# Tuning a nanobody against a Rhizobium META domain

The target was a META domain-containing protein from Rhizobium, possibly a single domain of it, and the binder was a 116-residue nanobody.

Target sequence: MYYATMNNAAFFSLFLFLSAARGEPCLAQAGDLDPLRLQGRWTLVSTNGKPAASPAAFFEISGRQIRGFDGCNSFGGSLDRADLIRKTERDCPGMDPFPLDLADPLGQLNAANLEADILSLPVRGQVGIAVFRRN

Starting nanobody: QVQLQESGGGLVQAGGSLRLSCAASGNSISNYVSGWYRQAPGKEREFVAGIYRSLTEYADSVKGRFTISRDNAKNTVYLQMNSLKPEDTAVYYCAAKDTRTGKNYWGQGTQVTVSS

Backbone model:
């Protein structure tokens, strides 16, 4: 999500803690996807029909940790503290933006569509889709 | 295979409200990323708002004033536009993209004119 609108989720981060305590995913929710269903490495196939550049960008989820390569920089951190996800600082002019927003990866992943090992991720700022494949 | 039809455009005074509708036919839009773009004369088409499942997105220029929603039972996407400004004057286009095939679908557009 965004976040729906986080207006109705003022307690958003705090209330997710309650959900974690019971091992239950929730609200914010209220996306349909549990990160436990997303374990593994997800390699970008295409964004809006444009095939991924080489070397292909990817993200990898292990438990609640995320790491990857955005096409230019490596990144890593916890899905629970997206504000602490760190990237290297190479400059790559003309690179296509990475479709997963590392400022709020769970908001976007929760809204994604998963079929087998194909993840269809809505792209922020447009009516668009990025496709990832799990190795 | 999906056809999109906009409605609800028109002339409104600054500060007023309009609700745009985008009715889809041919297939369910539940598996589509849906949303709105707009294009003013002499300008490039720009993203306004998008919706997919629980995720909504807005251009910075409309945040807090516009709300996108979807009614899957009616196969329709809505754009509620409040606190309208003259700079919101544009042709508004409904768009949908099939998440499985990547195919794009566009409506024909509806004119919104905001007078001062």
């Amino acid at each position: 999500m965004y976040y729906a609108t986080m207006n109705n989720a003022a307690f958003f981060s705090l209330f997710l803690f309650l959900s974690a305590a019971r091992g239950e995913p929730c609200l914010a929710q209220a996306g349909d996807l549990d990160p436990l269903r997303l374990q593994g490495r997800w390699t970008l196939v295409s964004t809006n029909g444009k095939p991924a550049a080489s070397p292909a960008a990817f993200f990898e989820i292990s438990g609640r940790q995320i790491r990857g390569f955005d096409g230019c920089n490596s990144f890593g951190g916890s899905l629970d503290r997206a504000d602490l996800i760190r990237k290297t600082e190479r400059d790559c002019p003309g690179m296509d933006p990475f479709p997963l927003d590392l400022a709020d990866p769970l908001g976007q992943l929760n809204a994604a569509n998963l079929e087998a090992d194909i993840l269809s991720l809505p792209v922020r700022g447009q009516v668009g889709i990025a496709v990832f494949r799990r190795n | 295979q999906v056809q999109l039809q906009e409605s609800g455009g028109g002339l409104v005074q600054a500060g007023g409200s309009l609700r745009l509708s985008c009715a889809a036919s041919g297939n369910s839009i539940s598996n589509y990323v849906s949303g709105w773009y707009r294009q003013a004369p002499g300008k490039e088409r720009e993203f306004v708002a998008g919706i997919y499942r629980s995720l909504t997105e807005y251009a910075d220029s409309v945040k807090g004033r516009f709300t996108i929603s979807r009614d899957n039972a009616k196969n329709t996407v809505y754009l509620q536009m409040n606190s309208l400004k003259p700079e919101d004057t544009a042709v508004y286009y409904c768009a949908a993209k099939d998440t499985r095939t990547g195919k794009n679908y566009w409506g024909q557009g509806t004119q919104v004119t905001v007078s001062s």

Numbering is sequential along each chain, without an antibody scheme. All structures were computed, and every effect on binding was judged from the modelled interface rather than measured.

The nanobody began by enclosing the target's loop residue V127 with V33, Y37, F47 and A95, with Y37 also hydrogen-bonding to its backbone. In CDR2, Y52, R53, L55 and E57 covered target A111, A112, P122 and R124. In CDR3, K97 and T99 reached target I129. Each variant was compared with the parent, the best design up to that point.

## L55F and K97R

L55 rested on target P122, and K97 on target G128 and I129. The variant brought a large loss of predicted affinity. No reliable pose emerged, and either enlarged side chain could have been responsible.

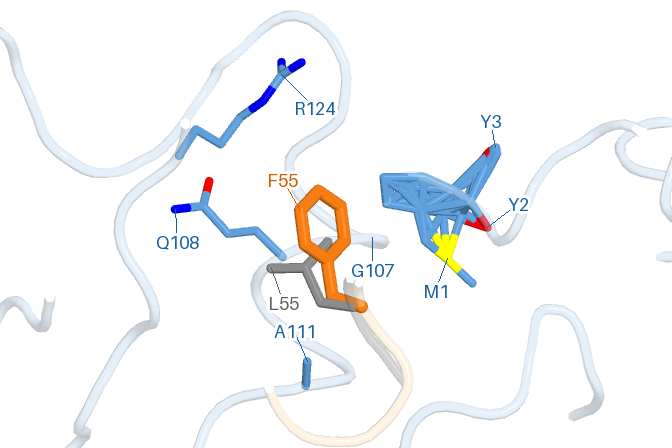
L55F overlaid on the parent pose near target Q108, A111 and R124, with the old side chain gray, the new one orange and target residues blue. Dashes in these pictures mark polar contacts in a single prediction; the text counts only contacts that most of the models share.

## S34R and A95S

S34 grazed target V127, while A95 packed against it. The consequence was weaker predicted binding. Both contacts persisted, but a charge and a hydroxyl may have been poor neighbors for a nonpolar valine.

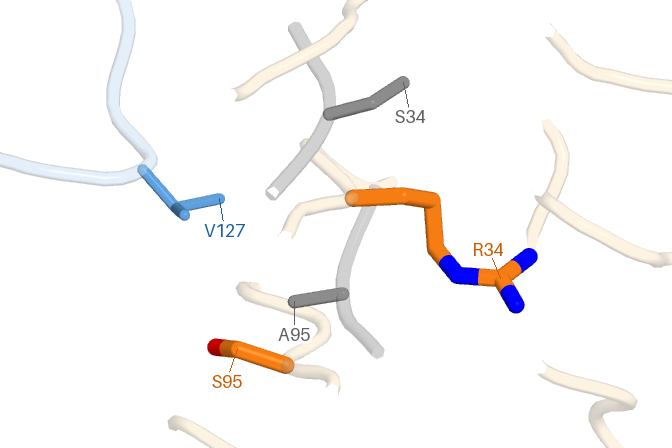
A95S and S34R beside target V127.

## G35P and R100F

G35 only brushed target V127, as R100 did target E115. With these mutations, predicted affinity fell steeply. The complex had no dependable pose, perhaps because proline disturbed the nanobody strand carrying Y37.

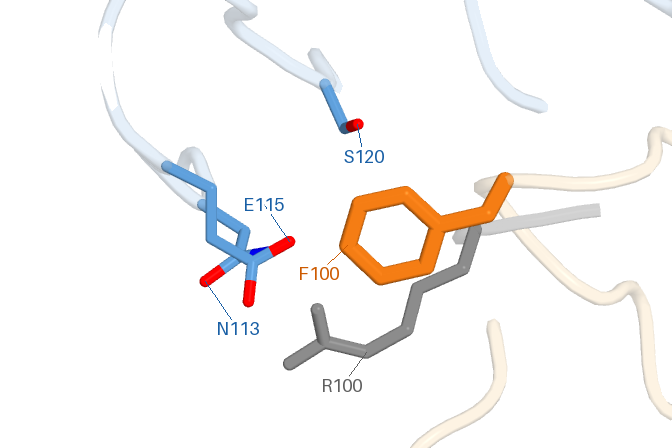
R100F overlaid on the parent pose near target N113, E115 and S120.

## Y52L

Y52 lay across target A111, A112 and P122. This mutation alone caused a large predicted loss. No convincing pose remained, suggesting that branched leucine fitted this surface less well than a flat ring.

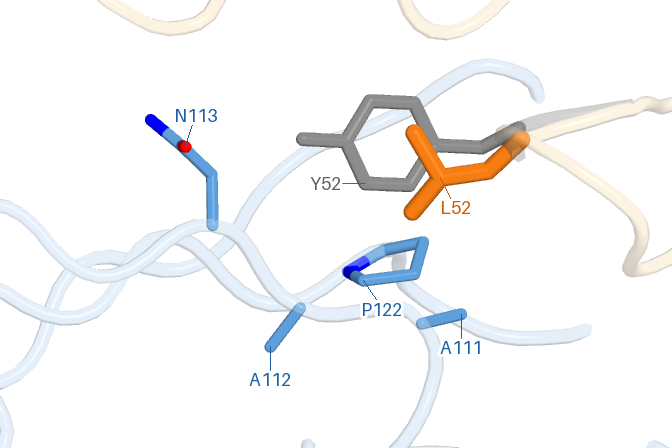
Y52L overlaid on the parent pose near target A111, A112 and P122.

## Y52R and L55T

Y52 and L55 shared target P122. Replacing both greatly weakened predicted binding. The model found no trustworthy arrangement, plausibly because polar groups had replaced the proline's nonpolar cover.

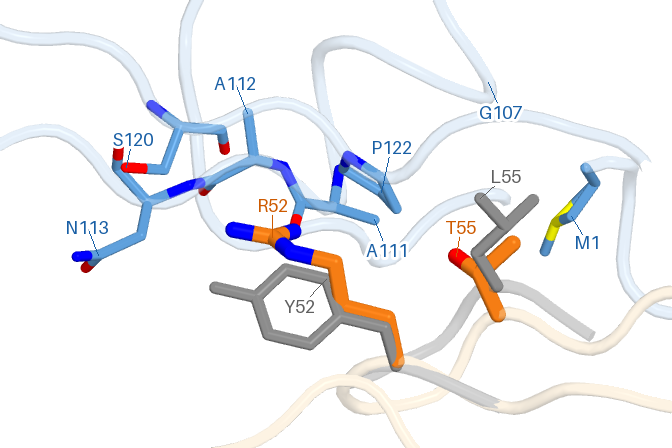
L55T and Y52R overlaid on the parent pose near target A111, A112 and P122.

## Y52W and K97F

Y52 covered target A111, A112 and P122, and K97 met target G128 and I129. With these aromatic replacements, predicted affinity fell. W52 kept P122 and reached I129 but left both alanines, while F97 lay against target N48, V127 and G128. The new packing apparently did not repay the lost contacts or charge.

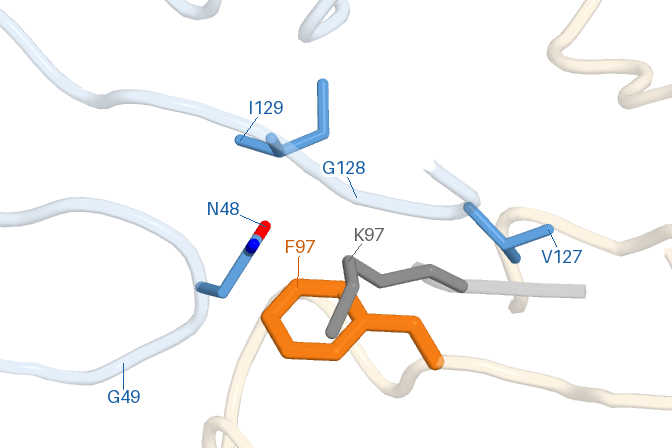
K97F among target N48, V127, G128 and I129.

## Y52A and A95P

Y52 still spanned target A111, A112 and P122, and A95 touched target V127. The variant gained predicted affinity and became the parent.

A52 kept only P122, and P95 retained V127. Binder L55 reached target Q108 and binder E57 hydrogen-bonded to the target G125 backbone, although F47 lost V127. Proline may have stiffened the base of CDR3 while preserving a nonpolar contact, but the pair did not separate the two effects.

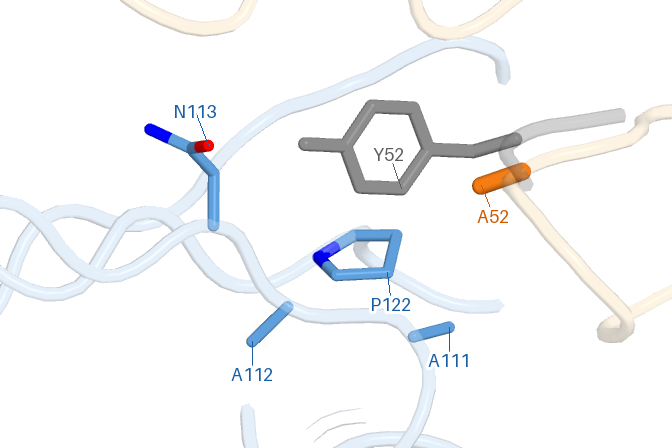
Y52A beside target A111, A112 and P122.

## E57D and K97R

In the new parent, E57 lay against target R124 and bonded to the target G125 backbone. K97 touched target N48, V127, G128 and I129. The consequence was stronger predicted binding, and both mutations were carried forward.

D57 kept those contacts and formed a salt bridge with R124, to which the binder's T56 backbone also bonded. R97 added hydrogen bonds to N48 and the V127 backbone, as arginine's multiple donors allow. Either mutation could have supplied the gain. In hindsight, L55F was the likelier problem in the first variant, although the parent differed.

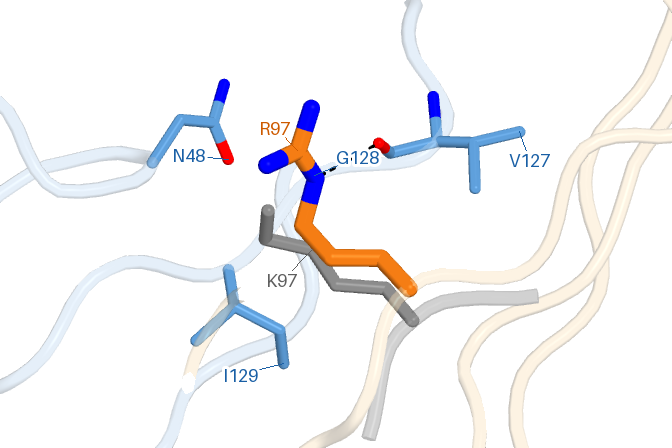
K97R among target N48, V127, G128 and I129.

## G35S and R53W

G35 skimmed target V127. R53 packed on target G31 and A111 and bonded to the backbones of target G31 and A112. With both replaced, predicted affinity dropped sharply. No reliable pose formed. Tryptophan probably could not reproduce arginine's bonds, though serine might also have crowded position 35.

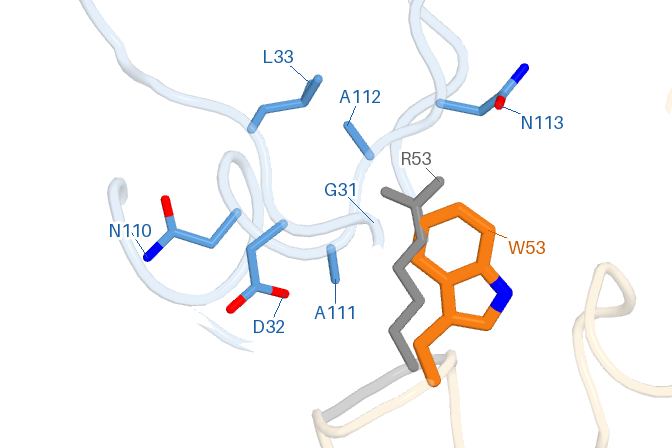
R53W overlaid on the parent pose near target G31, A111 and A112.

## G35P and T99V

G35 lay at the edge of target V127. T99 packed against target I129, and its backbone bonded to target S120. The variant suffered a large predicted loss.

The pose shifted, and P35 made no lasting contact. V99 touched target N113, P122 and I129 but lacked the S120 bond. Binder D57 and R97 gained bonds to the target Q126 backbone, yet Y37 lost both its packing and its hydrogen bond with V127. Losing that anchor may have outweighed the additions.

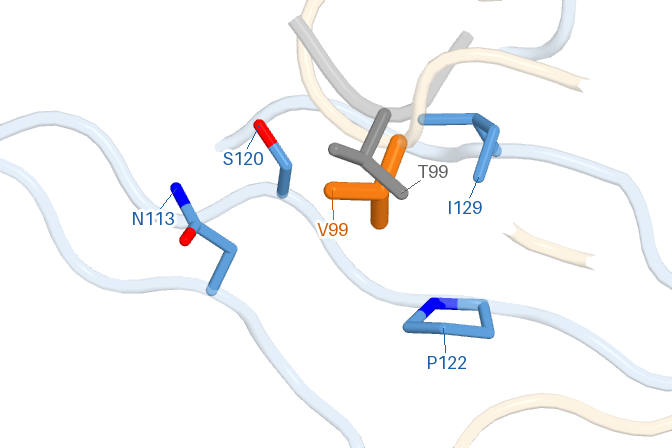
T99V among target N113, S120, P122 and I129.

## A52Y

A52 touched only target P122. Restoring tyrosine strengthened predicted binding, and this variant became the parent.

The pose shifted, with Y52 still on P122. Binder L55 left target Q108 and A111, and binder T56 lost its bond to target R124. These losses did not explain the gain, though a ring may cover proline better than a methyl group does. The reversal suggested that A95P had driven the earlier gain with Y52A.

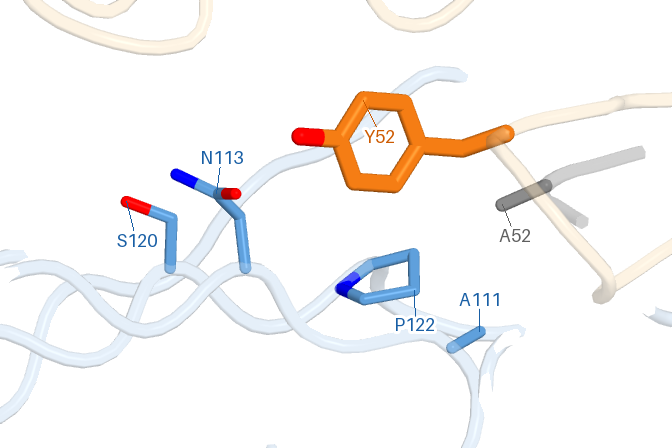
A52Y near target A111, N113, S120 and P122.

## S34G and D57L

S34 was marginal to target V127, whereas D57 lay against target R124 and bonded to the target G125 backbone. With these mutations, predicted affinity fell heavily. No dependable pose remained. Leucine could not make that bond, and glycine may have loosened the binder's strand.

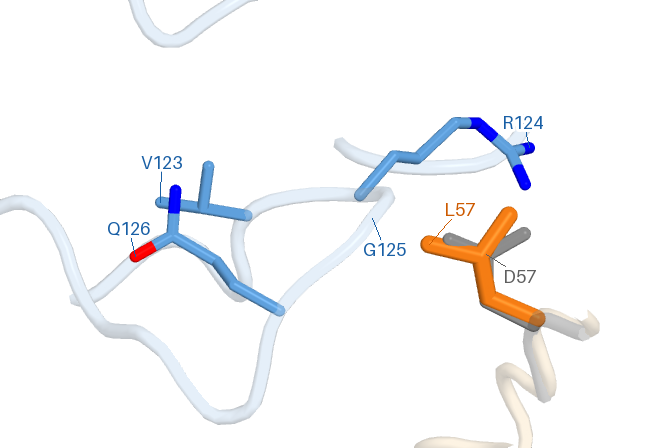
D57L overlaid on the parent pose near target R124, G125 and Q126.

## S34D and Y52N

S34 grazed target V127, and Y52 covered target P122. The variant showed a large predicted loss. Its placement was uncertain, possibly because both replacements were poorly matched to nonpolar neighbors.

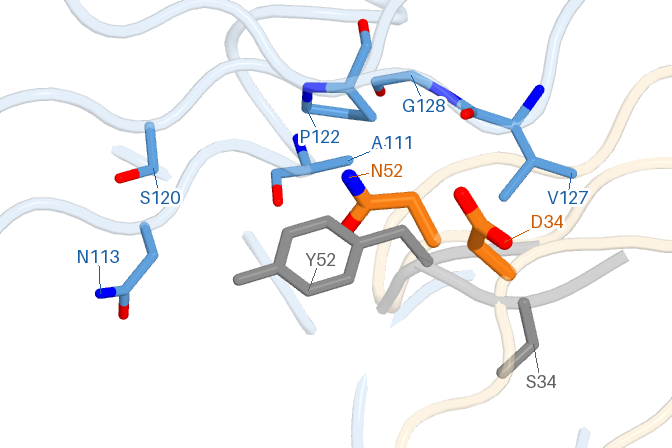
Y52N and S34D overlaid on the parent pose near target P122 and V127.

## V33W

V33 sat against target V127 and I129. The consequence of this mutation was weaker predicted binding.

In a shifted pose, W33 left V127, spread over target S120, L121, P122 and I129, and bonded to the target A111 backbone. Other contacts appeared too, but binder R53 lost its A111 bond, L55 left P122, and R97 lost its bond to target N48. The bulky ring seemed to win contacts by displacing better ones.

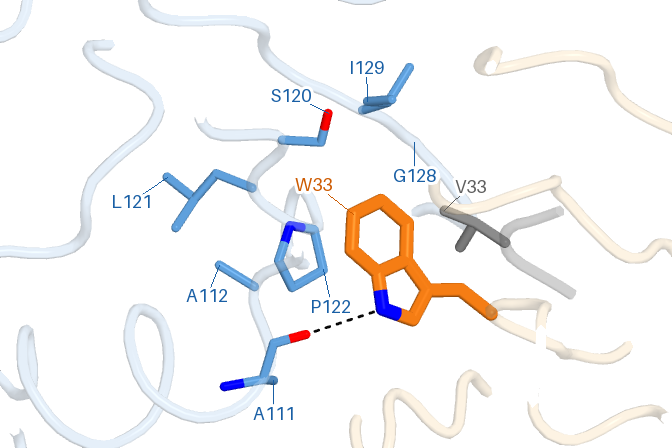
V33W among target A111, S120, L121, P122 and I129.

## S54A and D57N

S54 touched target N7, while D57 met target R124 and the G125 backbone. With these mutations, predicted affinity fell markedly.

A54 had no persistent contact, and N57 kept both partners. Binder Y52 gained target I129 and L55 gained target A111, but R53 lost A111 entirely. That loss, the missing hydroxyl or the removal of negative charge beside R124 could each have contributed.

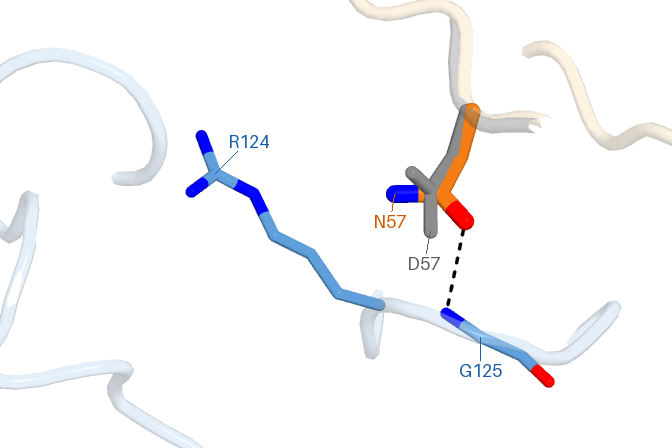
D57N beside target R124 and G125.

## Y52G and R53K

Y52 covered target P122, and R53 packed against target A111 and bonded to its backbone. The variant lost much of its predicted affinity. No convincing pose formed. Glycine offered no side chain, and lysine kept arginine's charge without its hydrogen-bonding geometry, so either could have mattered.

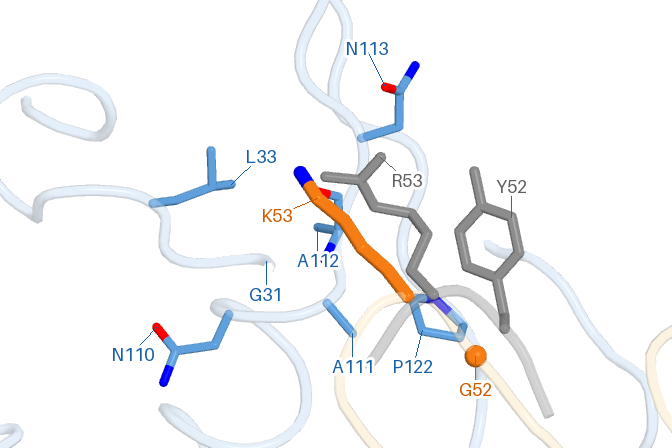
R53K and Y52G overlaid on the parent pose near target A111, A112 and P122.

## L55I and G102D

L55 rested on target P122, while G102 skirted target N48, G49 and I129. The consequence was far weaker predicted binding. No reliable pose emerged. Isoleucine's branch near the backbone may have fitted poorly, or aspartate may have crowded the CDR3 contacts.

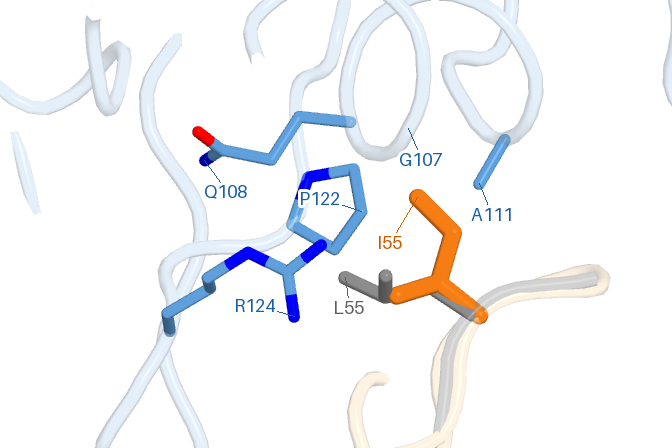
L55I overlaid on the parent pose near target Q108, A111 and P122.

## The resulting design

The best design was the A52Y variant, which differed from the start by E57D, A95P and K97R. Its interface was modelled with confidence, and its predicted binding was far better than the starting nanobody's.

Final nanobody: QVQLQESGGGLVQAGGSLRLSCAASGNSISNYVSGWYRQAPGKEREFVAGIYRSLTDYADSVKGRFTISRDNAKNTVYLQMNSLKPEDTAVYYCPARDTRTGKNYWGQGTQVTVSS

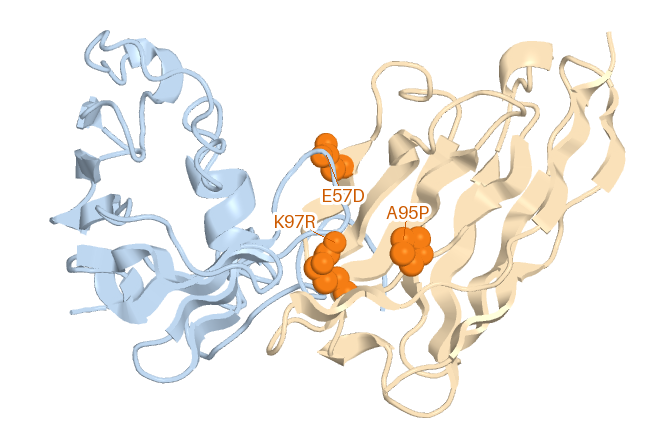
The whole final complex, with the target pale blue, the binder pale orange and side chains that differ from the start as orange spheres.

## What the target wants from a binder

The predictions favored a close, largely nonpolar fit around target V127 and I129, supplied by binder V33, Y37, P95 and T99, with F47 against target G125 and Q126. Target P122 was best covered by binder Y52 and L55. Polar contacts bordered these patches: binder R53 to the target A111 backbone, acidic D57 beside target R124 and G125, and R97 to target N48 and the V127 backbone.

The predictions disfavored tryptophan at binder position 33 and leucine at 52, each tested alone. Every variant altering S34, G35, R53 or L55, or removing the acid at 57, also fared worse, though always with a second mutation. Extra contacts did not help when they cost the established bonds to target V127, A111 or N48.